The target is a LysR family transcriptional regulator from Thiotrichales, possibly just one domain of it.

Target sequence: TIKYIISVYETKSFITASEKCFVSQPALSMQIKKFEDYIGIQIFERGTKQVLITKSGMKIVNQAYKILDVVNNLKKIAELL

Starting minibinder: SPISADEFEEALELIFPTPNKDPEEFERVVREAYERFGPVLTRIVRIALEQSRQQGDEEVAALLAAIVEALERIEAAQ

Predicted structure:
């Protein structure tokens, strides 16, 4: 789900992000919404013509890059053991 | 290690956002990860913690230390 959030942020488009991630746009949007509900923070504004990130969402995106790096390192360590 | 990369990533994505939000949820998701992956999870996170300390990444080190502490509590209760 973190990868989906980053892709929407970078492309500024749920449709483009869904194509890049090889999932349907409704599936990508639902997964992001589930994550937002889980953390209690709305990352992207809904109901607008353009993808807009909230102030809290910007902080989450910055953390999402860090989390992705940590997860990738943990996966690398797991492969080496 | 027979850890599925997709299952591992999914569990980690649940763990990382919780330490600052809900200590009970953090403990629960860490326990579920331990039940799924066993003591090798603790070893993996400890290695990453040492790396982050050597690199001076205090924010990442604090997060990984919290996970190690939770895993150690779970192991001690076994």
């Amino acid at each position: 789900t973190i990868k989906y959030i980053i892709s929407v942020y970078e492309t500024k488009s749920f449709i483009t992000a869904s194509e890049k991630c090889f999932v349907s746009q409704p599936a990508l949007s639902m997964q992001i919404k589930k994550f937002e509900d889980y953390i209690g923070i709305q990352i992207f504004e809904r109901g607008t013509k353009q993808v807009l990130i909230t102030k809290s969402g910007m902080k989450i995106v910055n953390q999402a890059y860090k989390i992705l790096d940590v997860v990738n390192n943990l996966k690398k360590i797991a492969e080496l053991l | 290690s027979p850890i599925s990369a997709d299952e591992f990533e999914e569990a980690l994505e649940l763990i990382f956002p919780t330490p600052n939000k809900d200590p009970e949820e953090f403990e629960r998701v860490v326990r579920e990860a331990y039940e799924r992956f066993g003591p090798v999870l603790t070893r993996i996170v400890r290695i990453a913690l040492e790396q982050s300390r050597q690199q001076g990444d205090e924010e990442v080190a604090a997060l990984l230390a919290a996970i190690v502490e939770a895993l150690e509590r779970i192991e001690a209760a076994q």

Every structure here is computed, and every verdict on binding comes from a prediction about the interface rather than a measurement.

Round 1 makes three swaps in the binder's first helix: L14K, F16L and P17V. Leu14 lies against the target's Tyr38 and hydrogen-bonds to it through the backbone, Phe16 covers target Ile67, Val70, Val71 and Leu74, and Pro17 meets target Phe35 and Ile39. Predicted affinity increases, and this design becomes the parent sequence. Lys14 has no lasting contact, Leu16 keeps Ile67 and Val70, and Val17 keeps Phe35. Fewer contacts hardly explain a gain. Removing a proline may relax the helix, but no single swap can take the credit.

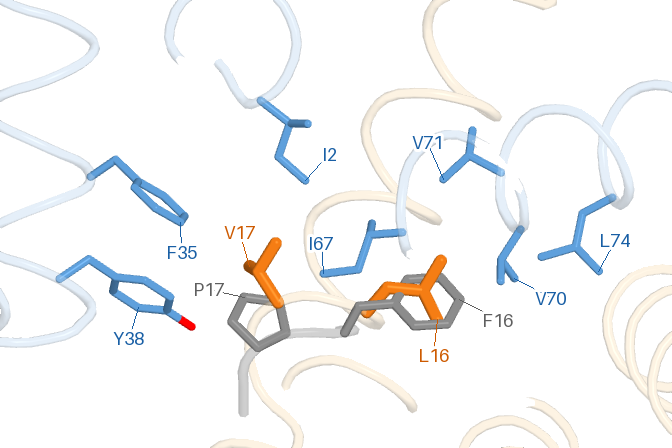
F16L and P17V near target Phe35, Tyr38, Ile67 and Val70, with old side chains in gray, new ones in orange and target residues in blue. Only one of the repeated predictions is pictured each time, with dashes for its possible hydrogen bonds; only those that persist from model to model count as bonds in the text.

Round 2 tries F8R, also in the first helix, where Phe8 rests on the target's Lys75 and Ala78. The swap decreases predicted affinity, so the parent sequence stays. Arg8 only grazes Ala78, and binder Leu12 loses target Val71. A flat ring probably covers this patch better than a flexible chain that brings positive charge near a lysine.

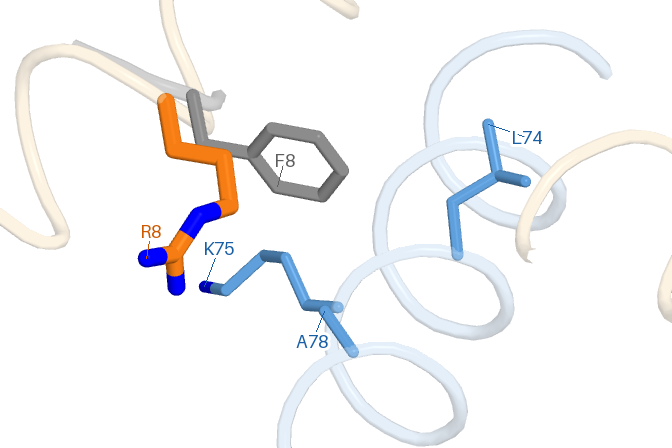
F8R with target Leu74, Lys75 and Ala78.

In round 3, K21E reverses the charge of a first-helix residue with no consistent target contact. Predicted affinity is essentially unchanged, and the swap is dropped. Glu21 makes no lasting contact either, which likely explains the indifference.

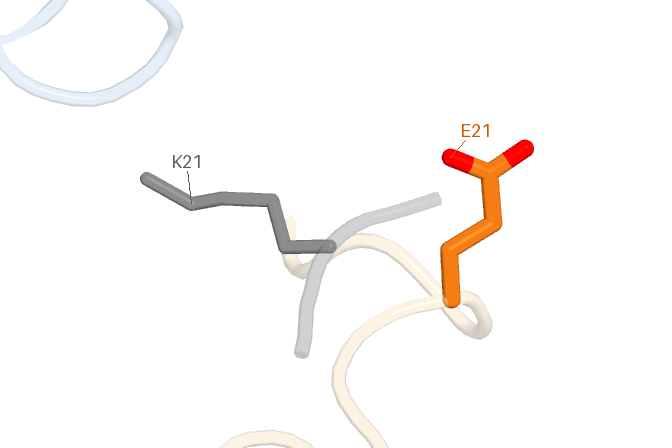
K21E, with the old binder laid onto the new pose and no target residue close enough to draw.

Round 4 is V17I, adding one carbon to a side chain that touches the target's Phe35. The prediction holds level, and valine stays. Ile17 touches the same ring and gains no new partner, so either branched hydrophobic residue seems adequate.

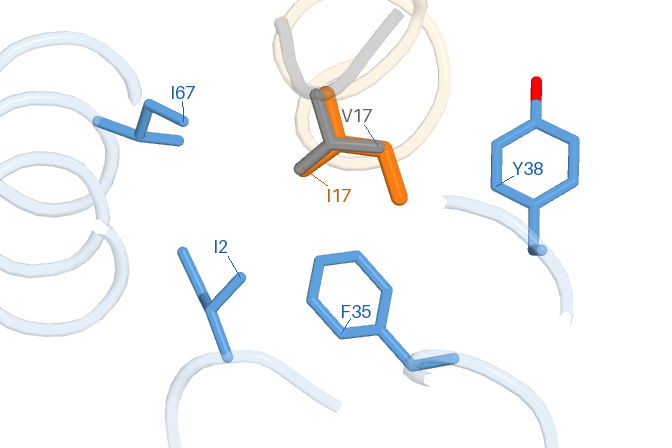
V17I among target Ile2, Phe35, Tyr38 and Ile67.

Round 5 moves to the binder's second helix with E25D. Glu25 hydrogen-bonds to the target's Tyr38. There is no real change in predicted affinity, and the parent sequence stands. Asp25 makes the same bond, suggesting that a carboxylate of either length can serve.

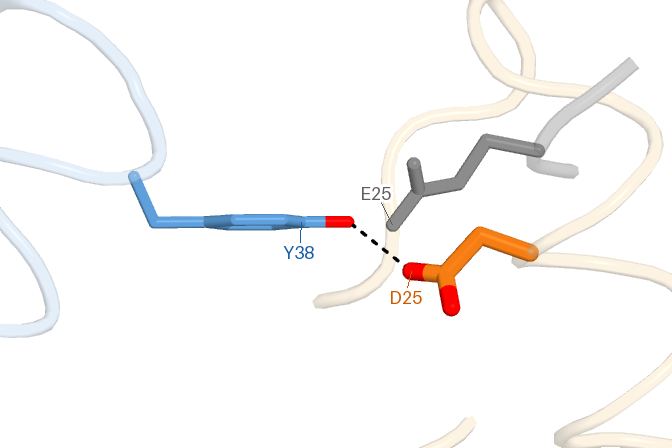
E25D beside target Tyr38.

Round 6 makes T18S in the first helix, where Thr18 only brushes the target's Tyr38. Predicted affinity increases, and Ser18 joins the parent sequence. Serine touches Tyr38 just as lightly, but binder Asn20 now lies against target Ile39 and hydrogen-bonds to target Gln63, while binder Glu13 reaches target Val71. Losing the methyl group may let this stretch settle into a better position.

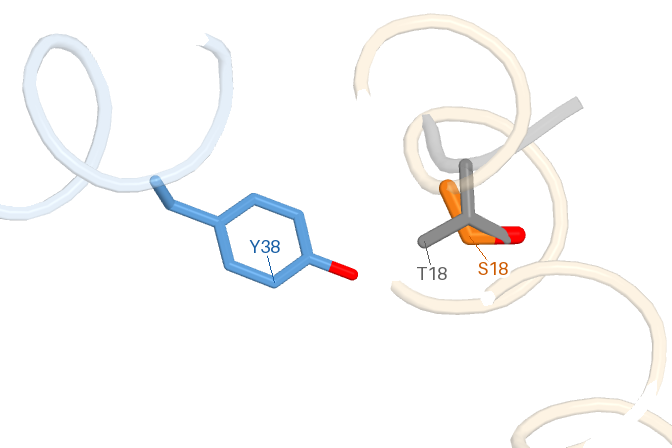
T18S next to target Tyr38.

Round 7 pairs E9D with E13Q in the first helix. Glu9 forms salt bridges with the target's Lys3 and Lys75, and Glu13 leans on target Val71. Together the swaps increase predicted affinity, and both are carried forward. Asp9 keeps only the Lys75 bridge, while Gln13 touches Ile2 as well as Val71. A neutral amide may sit more comfortably than a charge between those hydrophobic residues, though the two effects cannot be separated here.

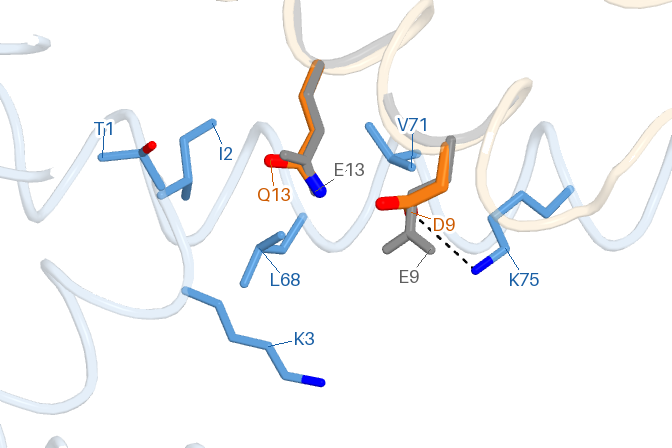
E9D and E13Q with target Ile2, Lys3, Val71 and Lys75.

Round 8 tests L64R in the binder's fourth helix, where Leu64 makes only glancing contact with the target's Val70. Predicted affinity decreases sharply, and leucine stays. Arg64 hydrogen-bonds to target Asn73, and the bond from binder Gln51 to that residue disappears. The arginine seems to displace an existing partner, and it may also disturb the binder's own packing.

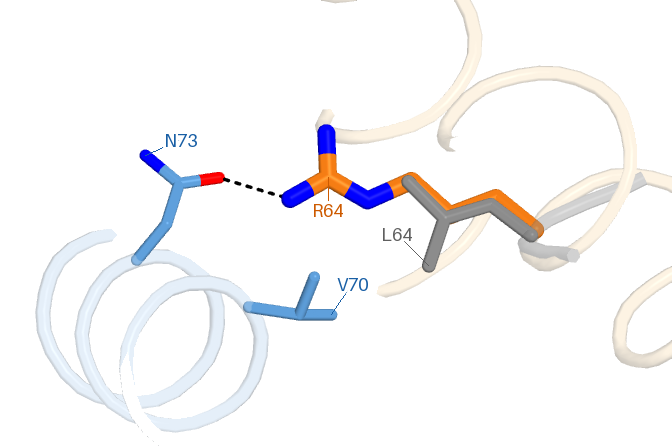
L64R near target Val70 and Asn73.

Round 9 brings E25K. Glu25 both hydrogen-bonds to the target's Tyr38 and lies against it. The result is a large decrease in predicted affinity, and the swap is discarded. Lys25 still touches Tyr38 but bonds to its backbone. Binder Lys21, which by now has its own bond to that backbone, loses it, and binder Asn20 lets go of target Ile39 and Gln63. Since aspartate was tolerated, this position appears to prefer an acid.

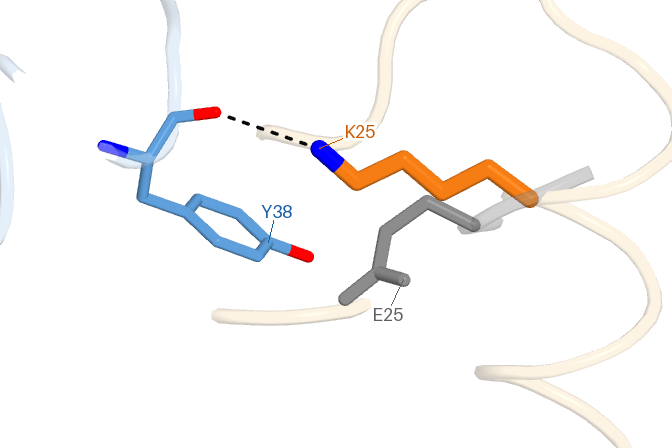
E25K beside target Tyr38.

In round 10, F8T puts a small polar residue in place of the ring that covers the target's Lys75 and Ala78. Predicted affinity decreases steeply, so Phe8 remains. Thr8 has no steady partner. Farther away, binder Asn20 loses its contacts and Glu25 loses its bond to target Tyr38. Threonine is probably too short to reach, and the whole helix may shift as a result.

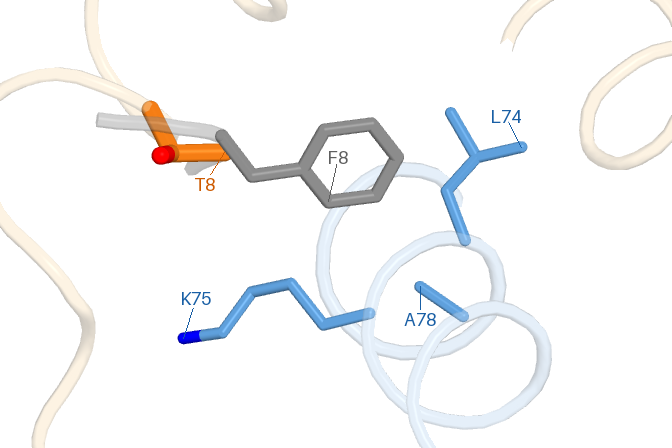
F8T with target Leu74, Lys75 and Ala78.

Round 11 combines L12M in the first helix with E59Q in the fourth. Leu12 sits on the target's Val71 and Leu74, and Glu59 forms a salt bridge with target Lys66. Predicted affinity stays about where it was, and neither swap is kept. Met12 holds both hydrophobic partners, Gln59 barely reaches Lys66, and binder Phe8 picks up target Leu74. Either the salt bridge is dispensable or the added packing offsets its loss.

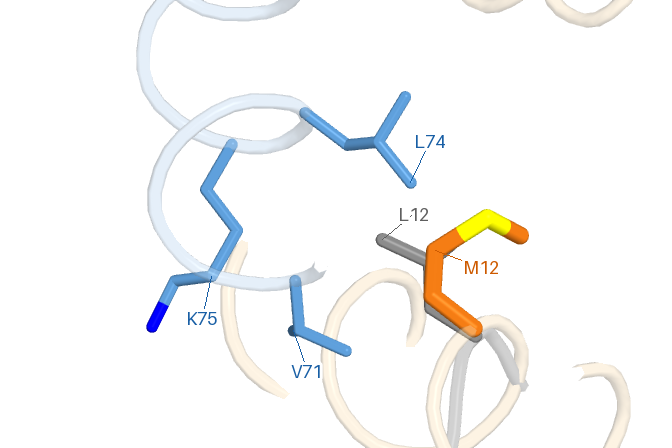
L12M against target Val71, Leu74 and Lys75.

Round 12 changes three helices at once with K21Q, R43L and E59D. Lys21 touches the target's Tyr38 and bonds to its backbone, Arg43 in the third helix rests on target Leu81, and Glu59 pairs with target Lys66. A large decrease in predicted affinity follows, leaving the parent sequence in place. The variant cannot be reliably positioned on the target, so there are no new contacts to read and no way to single out a cause.

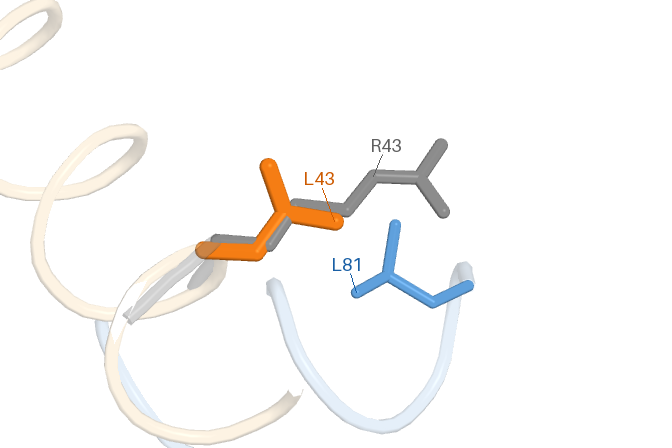
R43L near target Leu81, with the variant laid onto the earlier design's pose.

Round 13 tries Q13E with E59Q. Gln13 touches the target's Ile2 and Val71, while Glu59 has its salt bridge to target Lys66. Predicted affinity decreases, and both are set aside. Glu13 keeps Ile2 and bonds to the backbone of target Thr1 but leaves Val71, and Gln59 hydrogen-bonds to Lys66. Because E59Q was tolerated alongside L12M, suspicion falls on the returning charge at position 13, without proof.

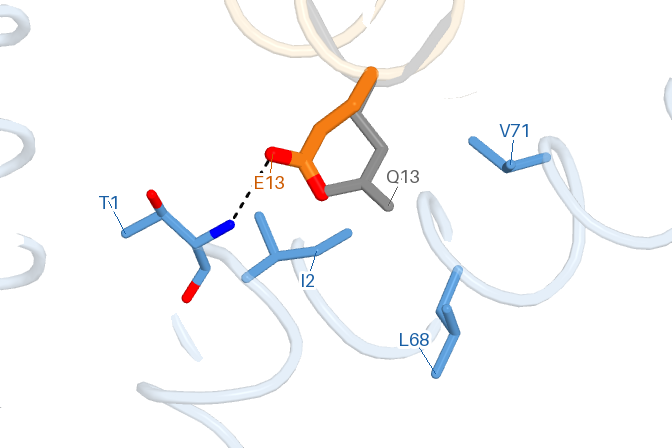
Q13E with target Thr1, Ile2, Leu68 and Val71.

Round 14 joins F8L to Q13R. Phe8 covers the target's Lys75 and Ala78, and Gln13 spans target Ile2 and Val71. Predicted affinity decreases heavily, and the parent sequence is retained. Leu8 reaches only Lys75, and Arg13 merely skims Lys3, Leu68 and Val71. Binder Val17 and Asn20 lose contacts too. A smaller group at position 8 and a positive charge near target Lys3 could each contribute.

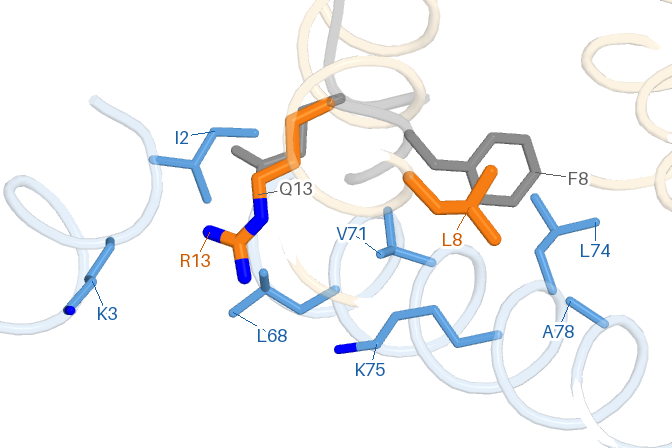
F8L and Q13R with target Ile2, Lys3, Val71, Lys75 and Ala78.

Round 15 makes I47V and A48V in the third helix, plus E59F. Ile47 lies on the target's Ile77, Ala48 lightly touches target Asn73, Leu74 and Ile77, and Glu59 pairs with target Lys66. The trio brings a major decrease in predicted affinity and is not kept. No trustworthy arrangement of the complex emerges. Reshaping two neighbors may spoil a close fit, but losing the acid could matter as well.

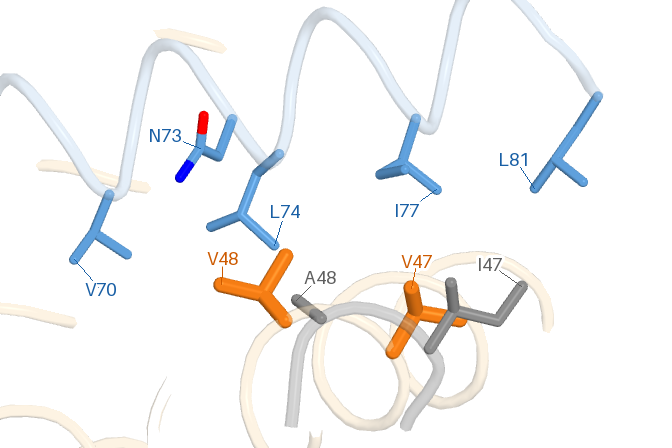
I47V and A48V near target Asn73, Leu74 and Ile77.

Round 16 consists of L16F, N20G and V68L. Leu16 touches the target's Ile67 and Val70, Asn20 holds target Ile39 and Gln63, and Val68 in the fourth helix has no regular partner. Predicted affinity decreases markedly, so none carries forward. Phe16 regains Val71 and Leu74, but Gly20 and Leu68 make no steady contact, and binder Lys21 comes away from target Tyr38. Losing the asparagine side chain is a plausible cause, though it is not tested alone.

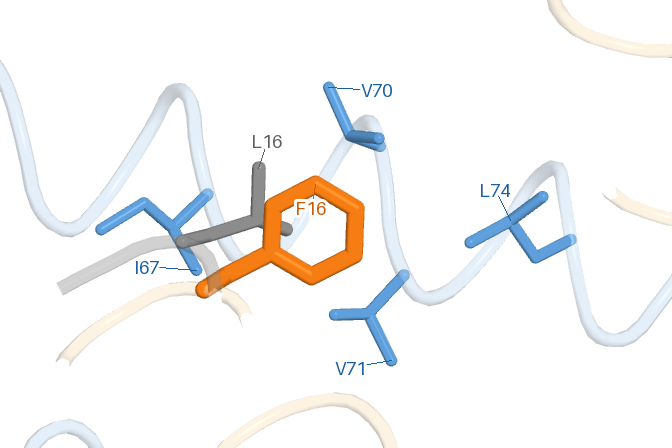
L16F against target Ile67, Val70, Val71 and Leu74.

Round 17 applies D9N, Q13E and E59A. Asp9 and Glu59 form salt bridges with the target's Lys75 and Lys66, respectively, and Gln13 touches target Ile2 and Val71. Predicted affinity decreases by a wide margin, and the parent sequence stays. Asn9 hydrogen-bonds to Lys75, Ala59 has no lasting contact, and Glu13 trades Val71 for backbone bonds to Thr1 and Ile2. Those new bonds apparently cannot make up for the lost charge pairs and packing.

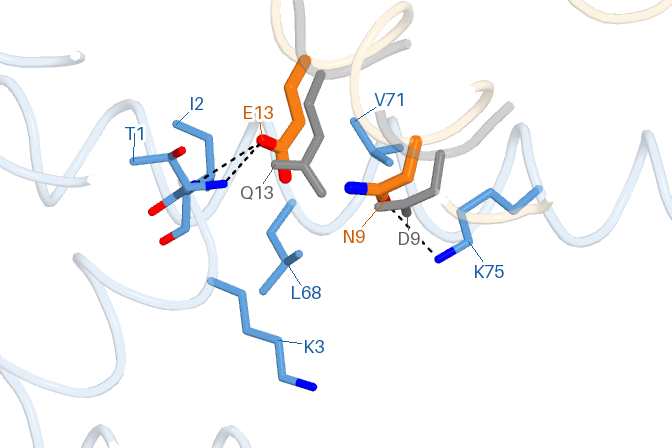
D9N and Q13E with target Thr1, Ile2, Val71 and Lys75.

Round 18 pairs S18V with L64V. Ser18 grazes the target's Tyr38, and Leu64 grazes target Val70. The pair greatly decreases predicted affinity and is dropped. Both valines keep those faint contacts, but binder Pro19 now meets target Tyr38 and Ile39, while Asn20 loses its partners and Lys21 its backbone bond. Valine is branched like the original threonine, which fits the idea that position 18 needs to be small, although L64V may share the blame.

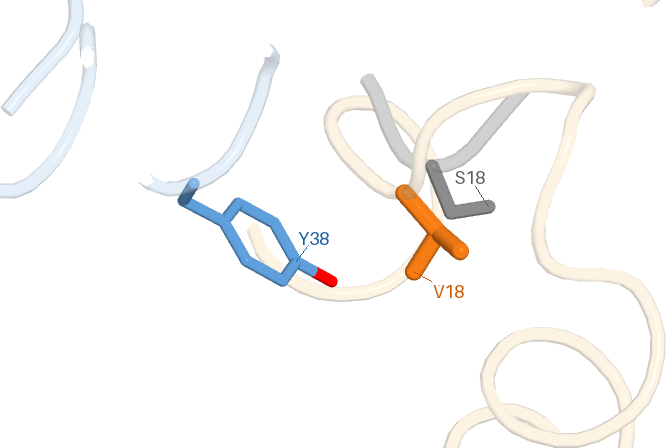
S18V next to target Tyr38.

The best design overall is the one from round 7, carrying E9D, E13Q, L14K, F16L, P17V and T18S. Its interface is modelled with confidence, and its predicted affinity is far above that of the starting design.

Final sequence: SPISADEFDEALQKILVSPNKDPEEFERVVREAYERFGPVLTRIVRIALEQSRQQGDEEVAALLAAIVEALERIEAAQ

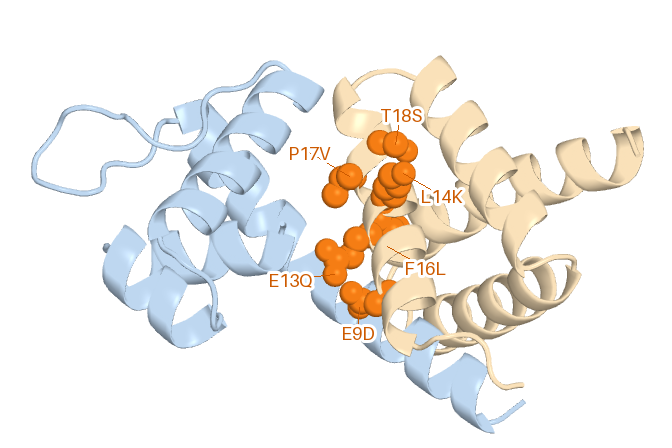
The whole final complex, with the target in pale blue, the binder in pale orange and side chains that differ from the start as orange spheres.

For this target, the predictions favor hydrophobic cover along its helical face from Ile67 to Ala78. The binder supplies it with an aromatic ring at position 8, leucine or methionine at 12, leucine at 16, and Ile44, Ile47 and Val60, though those last three are never varied alone. Valine or isoleucine at 17 meets target Phe35.

Around that core, the predictions favor acids at binder positions 9 and 59 facing target Lys75 and Lys66, although glutamine at 59 can be tolerated. They also favor neutral glutamine at 13, an acid at 25 for target Tyr38, and a small serine at 18, which appears to let Asn20 reach target Ile39 and Gln63. Many of the large predicted losses disturb those Asn20 contacts.

The swaps to avoid, by the same predictions, are replacing Phe8 with a smaller or charged residue, putting lysine at 25, and putting arginine at 64, where it seems to compete with binder Gln51 for target Asn73. Designs with a charge at 13 or a branched side chain at 18 also fare worse.